The target is an Ada metal-binding domain-containing protein from Pseudomonas, and the sequence used here may be just one domain of it. The binder is an 80-residue minibinder.

Target sequence: MNIQTALLPPHAEMVRAMLERDTAYEGVFFTAVKTTGIFCRPSCTARKPKPENVEFFAHADDCLSAGYRACLRCKPLDAAAIAPDWVQR

Starting binder: PSEERVRVLRKLRELLRIIIEEGSVEAVEDEFFQYGDEIDDEEITRYLWRFNRNLDRLSKEETRRLARELIRVVDRLLAQ

Here is the predicted structure of the unmutated complex.
């Protein structure tokens, strides 16, 4: 039981998931875009950021603490948007 | 700058003119910040963070001033 050390996936894996908008990674990490100041869920349909301009956080609260603002398009703080492992959970 | 970069810079300038007219980012907030990554310019990024960190504290006149400053940066990049 190691909740506080729930590790992020390997960096390359997160980059691929973000670029592919992979919904399997919902809640696993958040993408914080340094060039915009916005953080998003991995599946955000907005423009894909350049990987070198992104940092990844395990929790939305970490993004907020770092000064990022939640994306208005994908609403990464919205619990309902995190919940629906697309009906089939 | 490339054709796509010019298009994005011109779009940002259009949004900034709306911000100046309104004295607020509110009408365009869902779009305004998104262009920072495509432009990927250090000075524009610094302005976007100034807006982002101060959205609920900026007066209308301070918002207009920041937007006019950023327009000058955009125009400089367009004129390269």
């Amino acid at each position: 039981m190691n909740i506080q050390t729930a590790l992020l996936p390997p960096h390359a894996e997160m980059v691929r998931a973000m670029l592919e908008r992979d919904t399997a990674y919902e809640g696993v990490f958040f993408t914080a875009v340094k060039t915009t100041g916005i953080f998003c869920r991995p599946s955000c349909t907005a423009r894909k950021p350049k990987p070198e301009n992104v940092e990844f956080f395990a929790h939305a609260d970490d993004c907020l603490s770092a000064g990022y603002r939640a994306c208005l398009r994908c609403k990464p703080l919205d619990a309902a948007a995190i919940a629906p492992d697309w009906v089939q959970r | 700058p490339s054709e796509e970069r010019v298009r994005v810079l011109r779009k940002l300038r259009e949004l900034l003119r709306i911000i100046i007219e309104e004295g607020s980012v509110e009408a365009v907030e869902d779009e305004f910040f998104q262009y920072g990554d495509e432009i990927d310019d250090e000075e524009i990024t610094r302005y976007l963070w100034r807006f982002n960190r101060n959205l609920d504290r900026l007066s209308k006149e301070e918002t207009r001033r920041l937007a006019r400053e950023l327009i000058r940066v955009v125009d400089r990049l367009l004129a390269q």

The site is made mostly of loops. One stretch of the target, V33 to I38, offers threonines, hydrophobic side chains and backbone groups available for hydrogen bonding. A second runs from A46 through the positively charged R47 and K50 to N53, which lies in a helix. A third, G67 to R73, places the hydrophobic L72 near the arginines R69 and R73.

Each candidate is made from the best design so far and compared with it. All structures and outcomes here are a model's predictions, untested by experiment.

## Candidate 1: position 11

The mutation is K to E at position 11, in the binder's first helix, where the lysine has no lasting contact with the target.

Predicted binding is reduced, and the starting design stays. E11 does not engage the target either, but the interface shifts. Binder D30 gains a salt bridge to target R69, while binder E29 leaves target L72 and binder N52 loses its hydrogen bond to the target's G37 backbone. The contacts do not explain how this distant charge reversal acts.

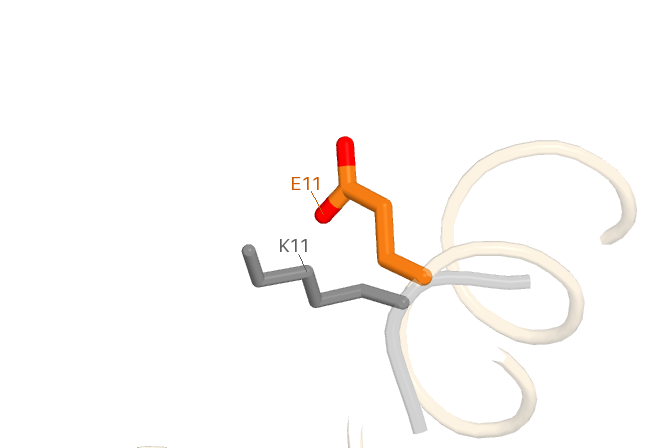
K to E at position 11, with the old side chain gray and the new one orange; target residues are blue in close-ups, but none is near enough to draw here. These views use one predicted model apiece and draw its polar contacts as dashes; the text goes by what most predictions agree on, which may be fewer bonds.

## Candidate 2: position 34

Q to A at position 34 shortens a side chain in the second helix that only grazes target T36, I38, A46, C71 and R73.

The mutation is computed to be unfavorable and is dropped. A34 rests against target R47, and binder D30 moves from target L72 to A46. Binder D40 also loses its hydrogen bond to target N53. With contacts both gained and lost, no single cause stands out.

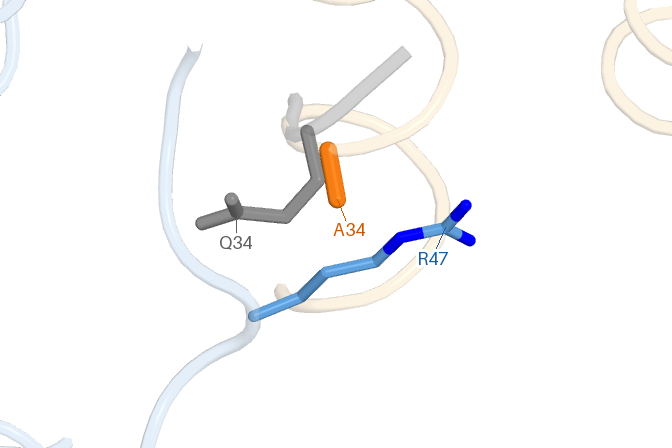
Q to A at position 34 beside target R47, with the old binder laid onto the new pose.

## Candidate 3: positions 30 and 34

This candidate combines D to I at position 30 with Q to L at position 34. The loop residue D30 lies against target L72, and Q34 has only its glancing contacts.

Predicted affinity falls sharply, and neither mutation is kept. The binder can no longer be placed reliably on the target. Trading polar groups for hydrophobic bulk may suit this arginine-rich area poorly, but the two effects cannot be separated.

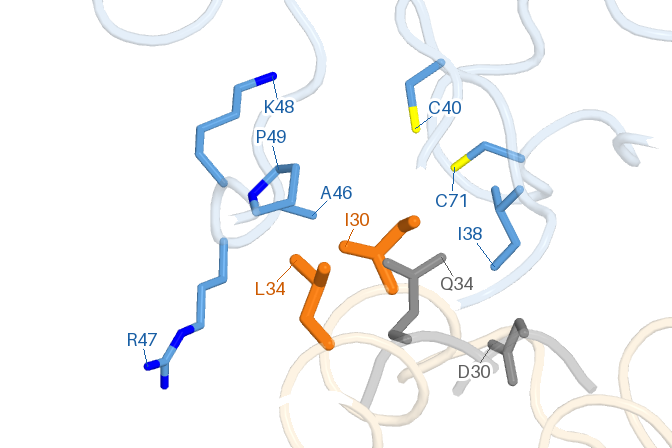
D to I at position 30 and Q to L at position 34, with target residues including I38, A46, R47 and C71.

## Candidate 4: positions 29 and 48

Here E to I at position 29 accompanies L to K at position 48. E29, in a loop, touches target L72, while L48, in the third helix, brushes target T35 and T36.

The pair is far inferior by the score and is discarded. No dependable binding arrangement emerges. Both mutations make the binder more positive against an already basic site, and a lysine could be costly to bury near the threonines, so either might be responsible.

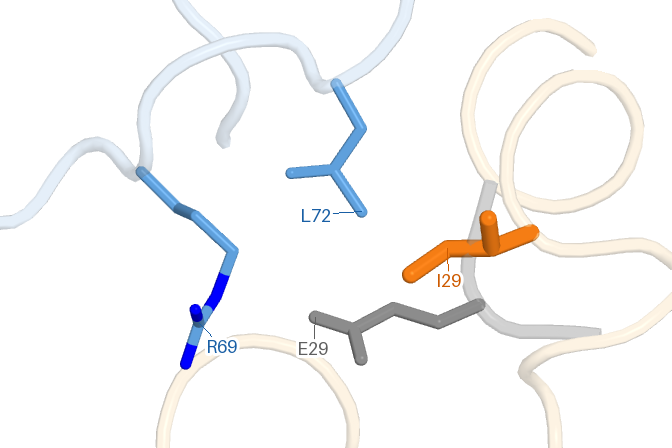
E to I at position 29, with target R69 and L72.

## Candidate 5: position 36

G to D at position 36 adds a charged side chain to the second helix, where the glycine sits just within reach of target T35 and T36.

Predicted binding is greatly reduced, so G36 remains. The modelled complex becomes uncertain. Glycine lets a helix approach another surface closely, and there may be no room here for a side chain, especially one that needs water around its charge.

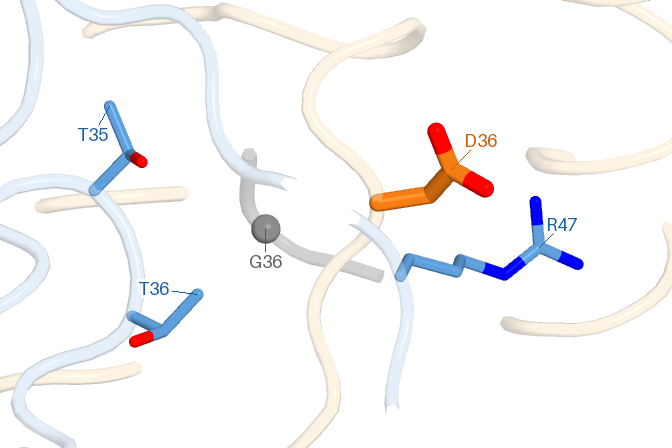
G to D at position 36 near target T35, T36 and R47, with the variant laid onto the earlier design's pose.

## Candidate 6: position 35

The mutation is Y to V at position 35, in the second helix. The tyrosine lies against target R47.

This is computed to be strongly unfavorable, and the tyrosine stays. The variant has no well-defined position on the target. Valine lacks the broad aromatic face that suits an arginine, and its branching next to the backbone may also destabilize the helix.

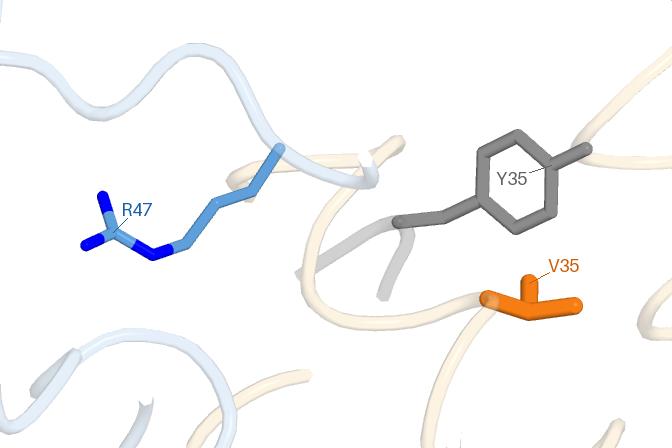
Y to V at position 35, with target R47.

## Candidate 7: positions 36 and 45

G to W at position 36 comes with T to I at position 45. G36 skims target T35 and T36, and T45, in the third helix, leans on target T35.

Predicted affinity drops steeply, leaving the starting design as the best design so far. There is no trustworthy pose from which to read contacts. A tryptophan crowding the glycine's narrow space would fit candidate 5, although this pair alone cannot assign the blame.

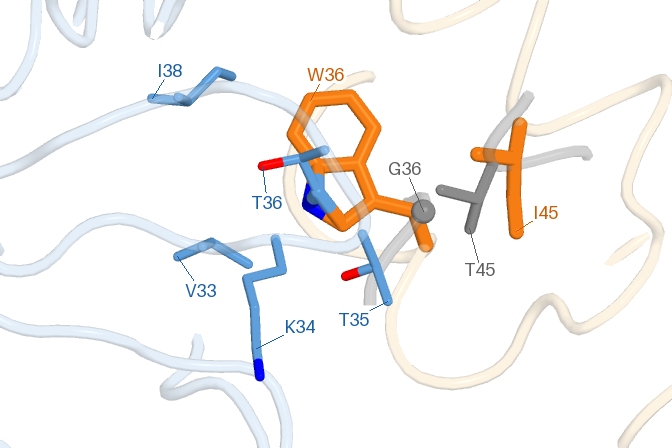
G to W at position 36 and T to I at position 45, with target V33, K34, T35, T36 and I38.

## Candidate 8: positions 29 and 45

E to Y at position 29 comes with T to I at position 45. The loop residue E29 touches target L72, and T45 meets target T35.

Predicted binding is improved, and both mutations are carried forward. Y29 lies against target R47, L72 and R73 and hydrogen-bonds to the L72 backbone, while I45 keeps the contact with target T35. Binder D30 leaves target L72 for a salt bridge with R73, and binder F33 reaches target T36, although binder D40 loses its hydrogen bond to target N53.

Tyrosine offers both a flat surface and a polar tip, which plausibly suits a patch mixing leucine and arginine. Still, neither mutation is tried alone, so the credit belongs to the pair. That I45 is tolerated here points toward W36 as the problem in candidate 7.

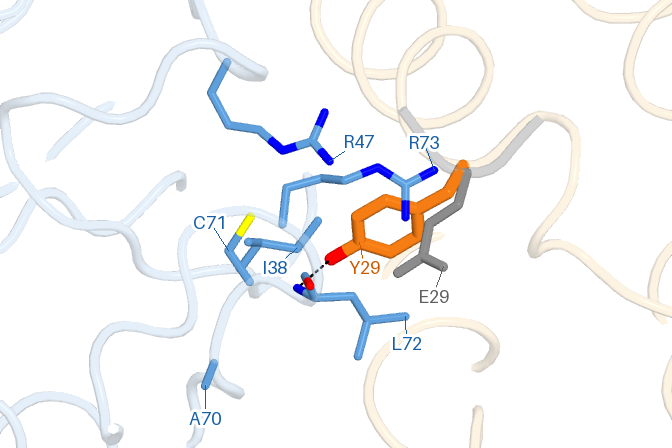
E to Y at position 29 among target residues including R47, C71, L72 and R73, with the old binder laid onto the new pose.

## Candidate 9: position 55

L to I at position 55 alters the branching of a loop residue that, in the best design so far, touches target L72.

Predicted binding is essentially unchanged, and the leucine is retained. I55 makes the same contact, suggesting that this hydrophobic spot accepts either shape.

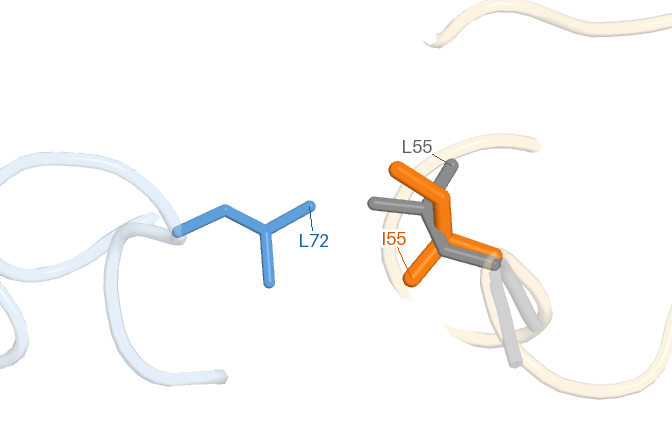
L to I at position 55, with target L72.

## Candidate 10: position 37

D to E at position 37 lengthens an acidic side chain in the second helix. D37 hydrogen-bonds to target T35, N53 and the K50 backbone, and sits against target P49. Its own backbone also bonds to target N53.

By the score this candidate is far inferior, and it is set aside. Its placement on the target is unreliable. Because the charge is preserved, geometry is the likely cause: an extra methylene could push the carboxylate past its partners.

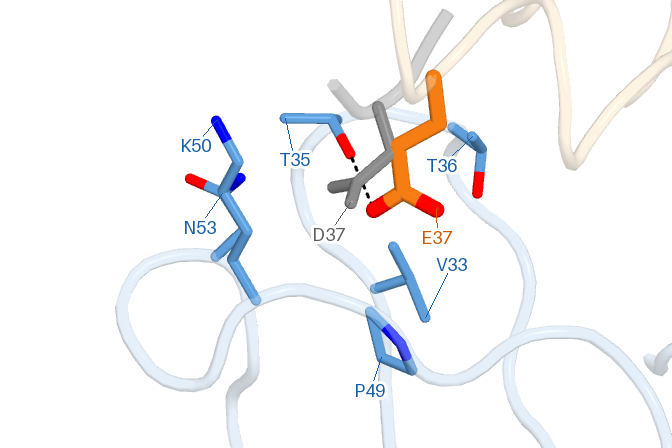
D to E at position 37, with target residues including T35, P49, K50 and N53.

## Candidate 11: position 45

I to W at position 45 puts a large aromatic group in the third helix, where the isoleucine rests on target T35.

The mutation is computed to be highly unfavorable, so I45 stays. The model finds no convincing complex. Threonine and isoleucine both fit here and are both compact, which suggests that tryptophan is too large.

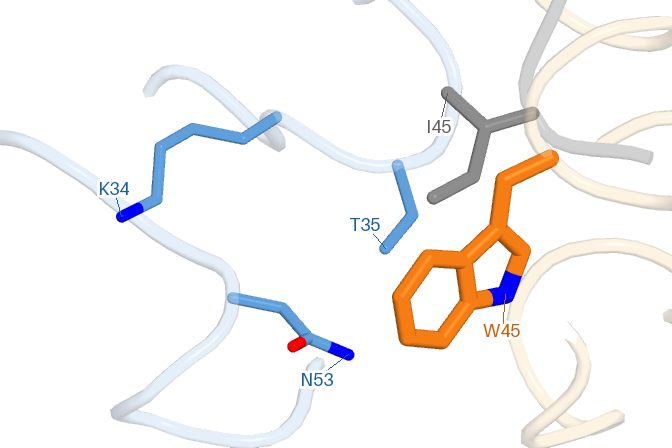
I to W at position 45, with target K34, T35 and N53.

## Candidate 12: position 37

D to N at position 37 keeps the size but removes the charge of the residue that bonds to target T35, N53 and the K50 backbone.

Predicted affinity falls a long way, and the aspartate is retained. The binder's position is again unresolved. Asparagine replaces an oxygen that accepts hydrogen bonds with a group that donates them. Read alongside candidate 10, this suggests that the pocket needs both a carboxylate and a short reach.

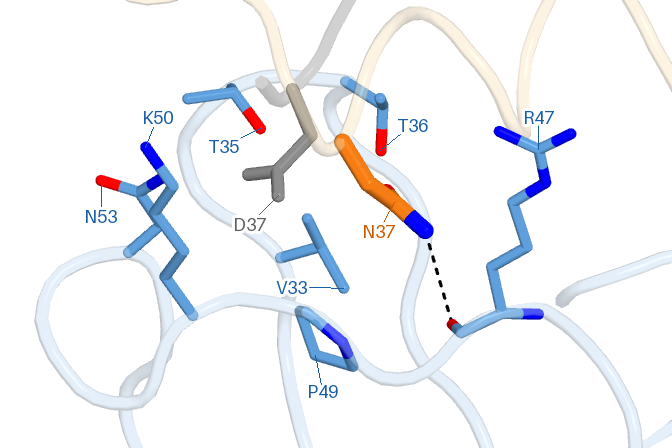
D to N at position 37, with target residues including T35, P49, K50 and N53.

## Candidate 13: position 40

D to N at position 40 makes the same chemical swap in a binder loop. At this stage D40 only brushes target T35, K50 and N53.

Predicted affinity rises, and N40 joins Y29 and I45 in the best design so far. The new amide hydrogen-bonds to target N53. D40 was no longer making its original salt bridge to target K50, so giving up the charge probably costs little, and the restored bond may account for the gain. One substitution can thus have opposite effects in different surroundings.

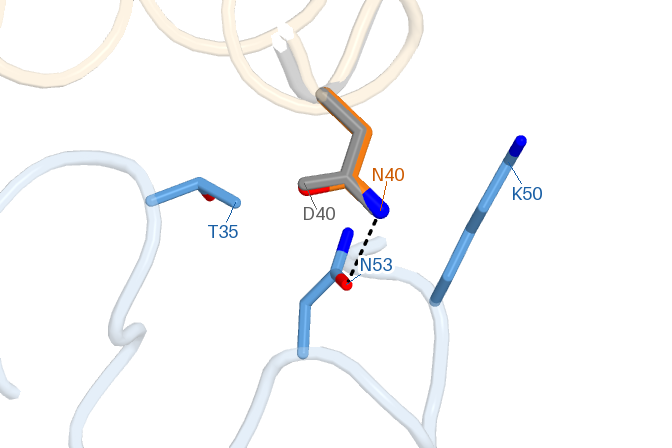
D to N at position 40, with target T35, K50 and N53.

## Candidate 14: position 35

Y to V at position 35 returns, now in a design where this second-helix tyrosine has no persistent target contact.

Predicted binding is reduced, less severely than in candidate 6, and Y35 is kept. V35 does not engage the target, and binder D37 loses its close packing against target T35. An indirect effect, with valine disturbing the helix that carries D37, would fit both results.

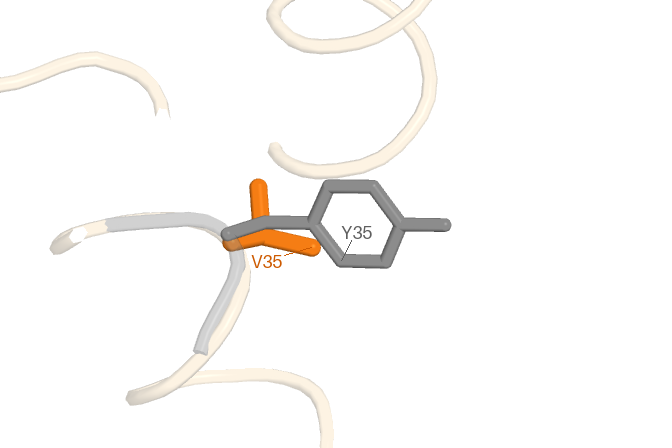
Y to V at position 35, with no target residue near enough to draw.

## Candidate 15: positions 52 and 53

The third helix receives N to Q at position 52 and R to K at position 53. Binder N52 hydrogen-bonds to the target's G37 backbone and touches its I38, while binder R53 sits near the like charge of target R69.

Together they are computed to be very unfavorable, and both are dropped. No reliable pose remains. The longer glutamine might overshoot the backbone bond, but a contribution from the lysine cannot be excluded.

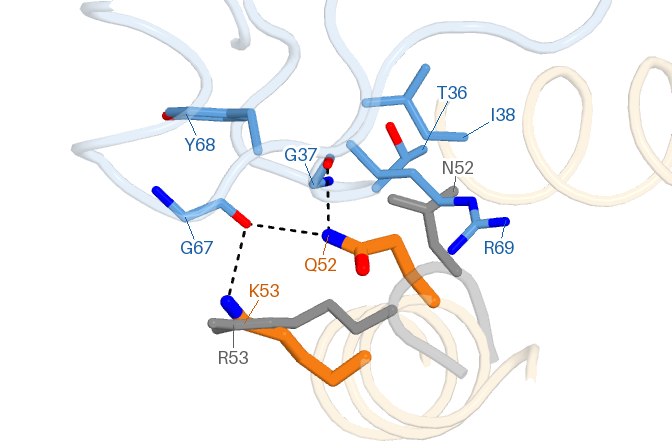
N to Q at position 52 and R to K at position 53, with target residues including G37, I38, Y68 and R69.

## Candidate 16: positions 37 and 38

D to L at position 37 and E to Q at position 38 remove neighboring charges from the second helix. D37 holds its network with target T35, K50 and N53, and the backbone of E38 bonds to target K50.

Predicted binding is much reduced, and the pair is not adopted. The complex cannot be modelled with confidence. Leucine's side chain cannot hydrogen-bond, so the loss agrees with the other mutations at position 37, though the effect of Q38 is not isolated.

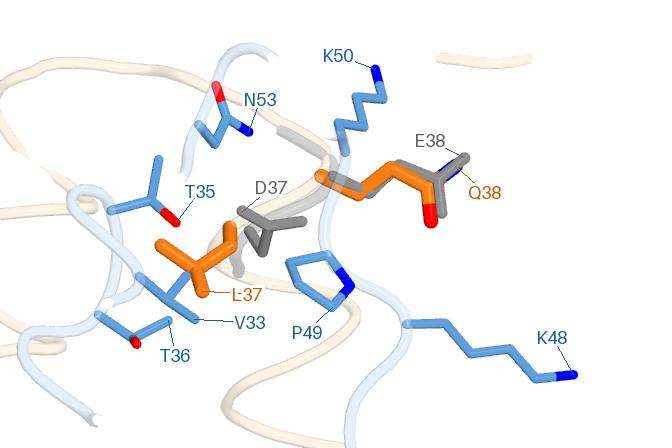
D to L at position 37 and E to Q at position 38 near target T35, P49, K50 and N53, with the variant laid onto the earlier design's pose.

## Candidate 17: position 34

Q to G at position 34 removes a side chain from the second helix. In the best design so far, Q34 lies against target K48 and hydrogen-bonds to its backbone.

This candidate is superior by the score, and the mutation is kept. G34 only grazes target R47, but binder D30 now touches target A46 and exchanges a salt bridge with target R47 for a backbone-to-backbone hydrogen bond. Binder Y29 gains contact with target C71, while binder N40 loses its bond to target N53.

Glycine may let the neighboring loop settle closer to the target. Alanine was unfavorable here, so smaller is not automatically better: the gain may need glycine's flexibility, the complete absence of a side chain, or the mutations acquired since.

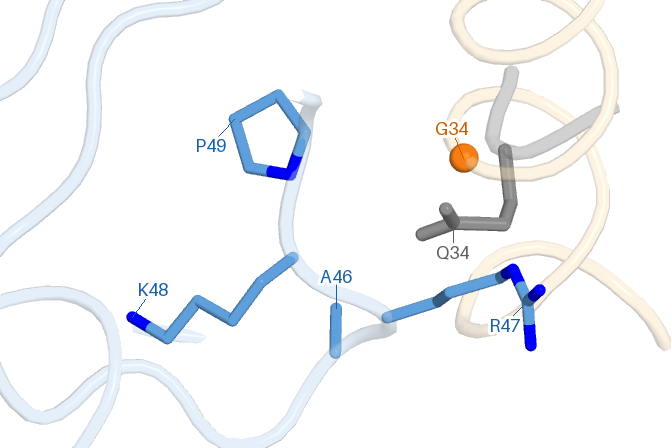
Q to G at position 34, with target A46, R47, K48 and P49.

## The final design and what the target favors

Candidate 17 is the best overall, carrying E to Y at position 29, Q to G at position 34, D to N at position 40 and T to I at position 45. Its predicted binding is greatly improved over the start, and its interface is modelled with confidence.

Final binder: PSEERVRVLRKLRELLRIIIEEGSVEAVYDEFFGYGDEINDEEIIRYLWRFNRNLDRLSKEETRRLARELIRVVDRLLAQ

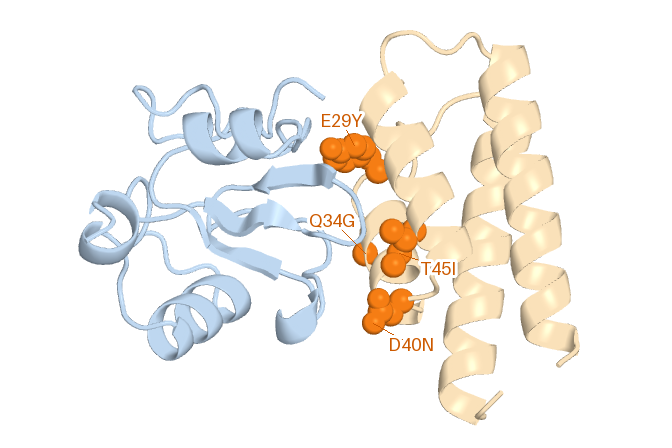
The final complex, with the target pale blue, the binder pale orange and the side chains that differ from the start as orange spheres.

The predictions most clearly favor aspartate at binder position 37, where a short carboxylate meets target T35, N53 and the K50 backbone. Nearby, they favor glycine at binder position 36, a compact residue such as isoleucine at 45, and tyrosine over valine at 35. In the final model, Y35 hydrogen-bonds to target R47, which also forms a salt bridge with binder E38. Glycine at 34 and asparagine at 40 are favored in the designs where they are tried, although neither ends with a firm contact of its own.

Around target L72 and R73, the favored design offers an aromatic ring with a polar tip at position 29, an acid at 30, and leucine at 55, where isoleucine does about as well. Binder F33, L48, W49 and N52 cover the target from K34 to I38, with W49 and N52 bonding to its backbone. Their roles rest mainly on modelled contacts, since none is mutated alone.

The predictions argue against altering the length or charge of binder D37, adding a side chain at 36, or placing a bulky ring at 45. They also disfavor, as pairs, hydrophobic residues at 30 and 34, isoleucine at 29 with lysine at 48, and glutamine at 52 with lysine at 53. Overall, they favor a binder that approaches the target's loops closely and meets their backbone with precisely sized polar groups.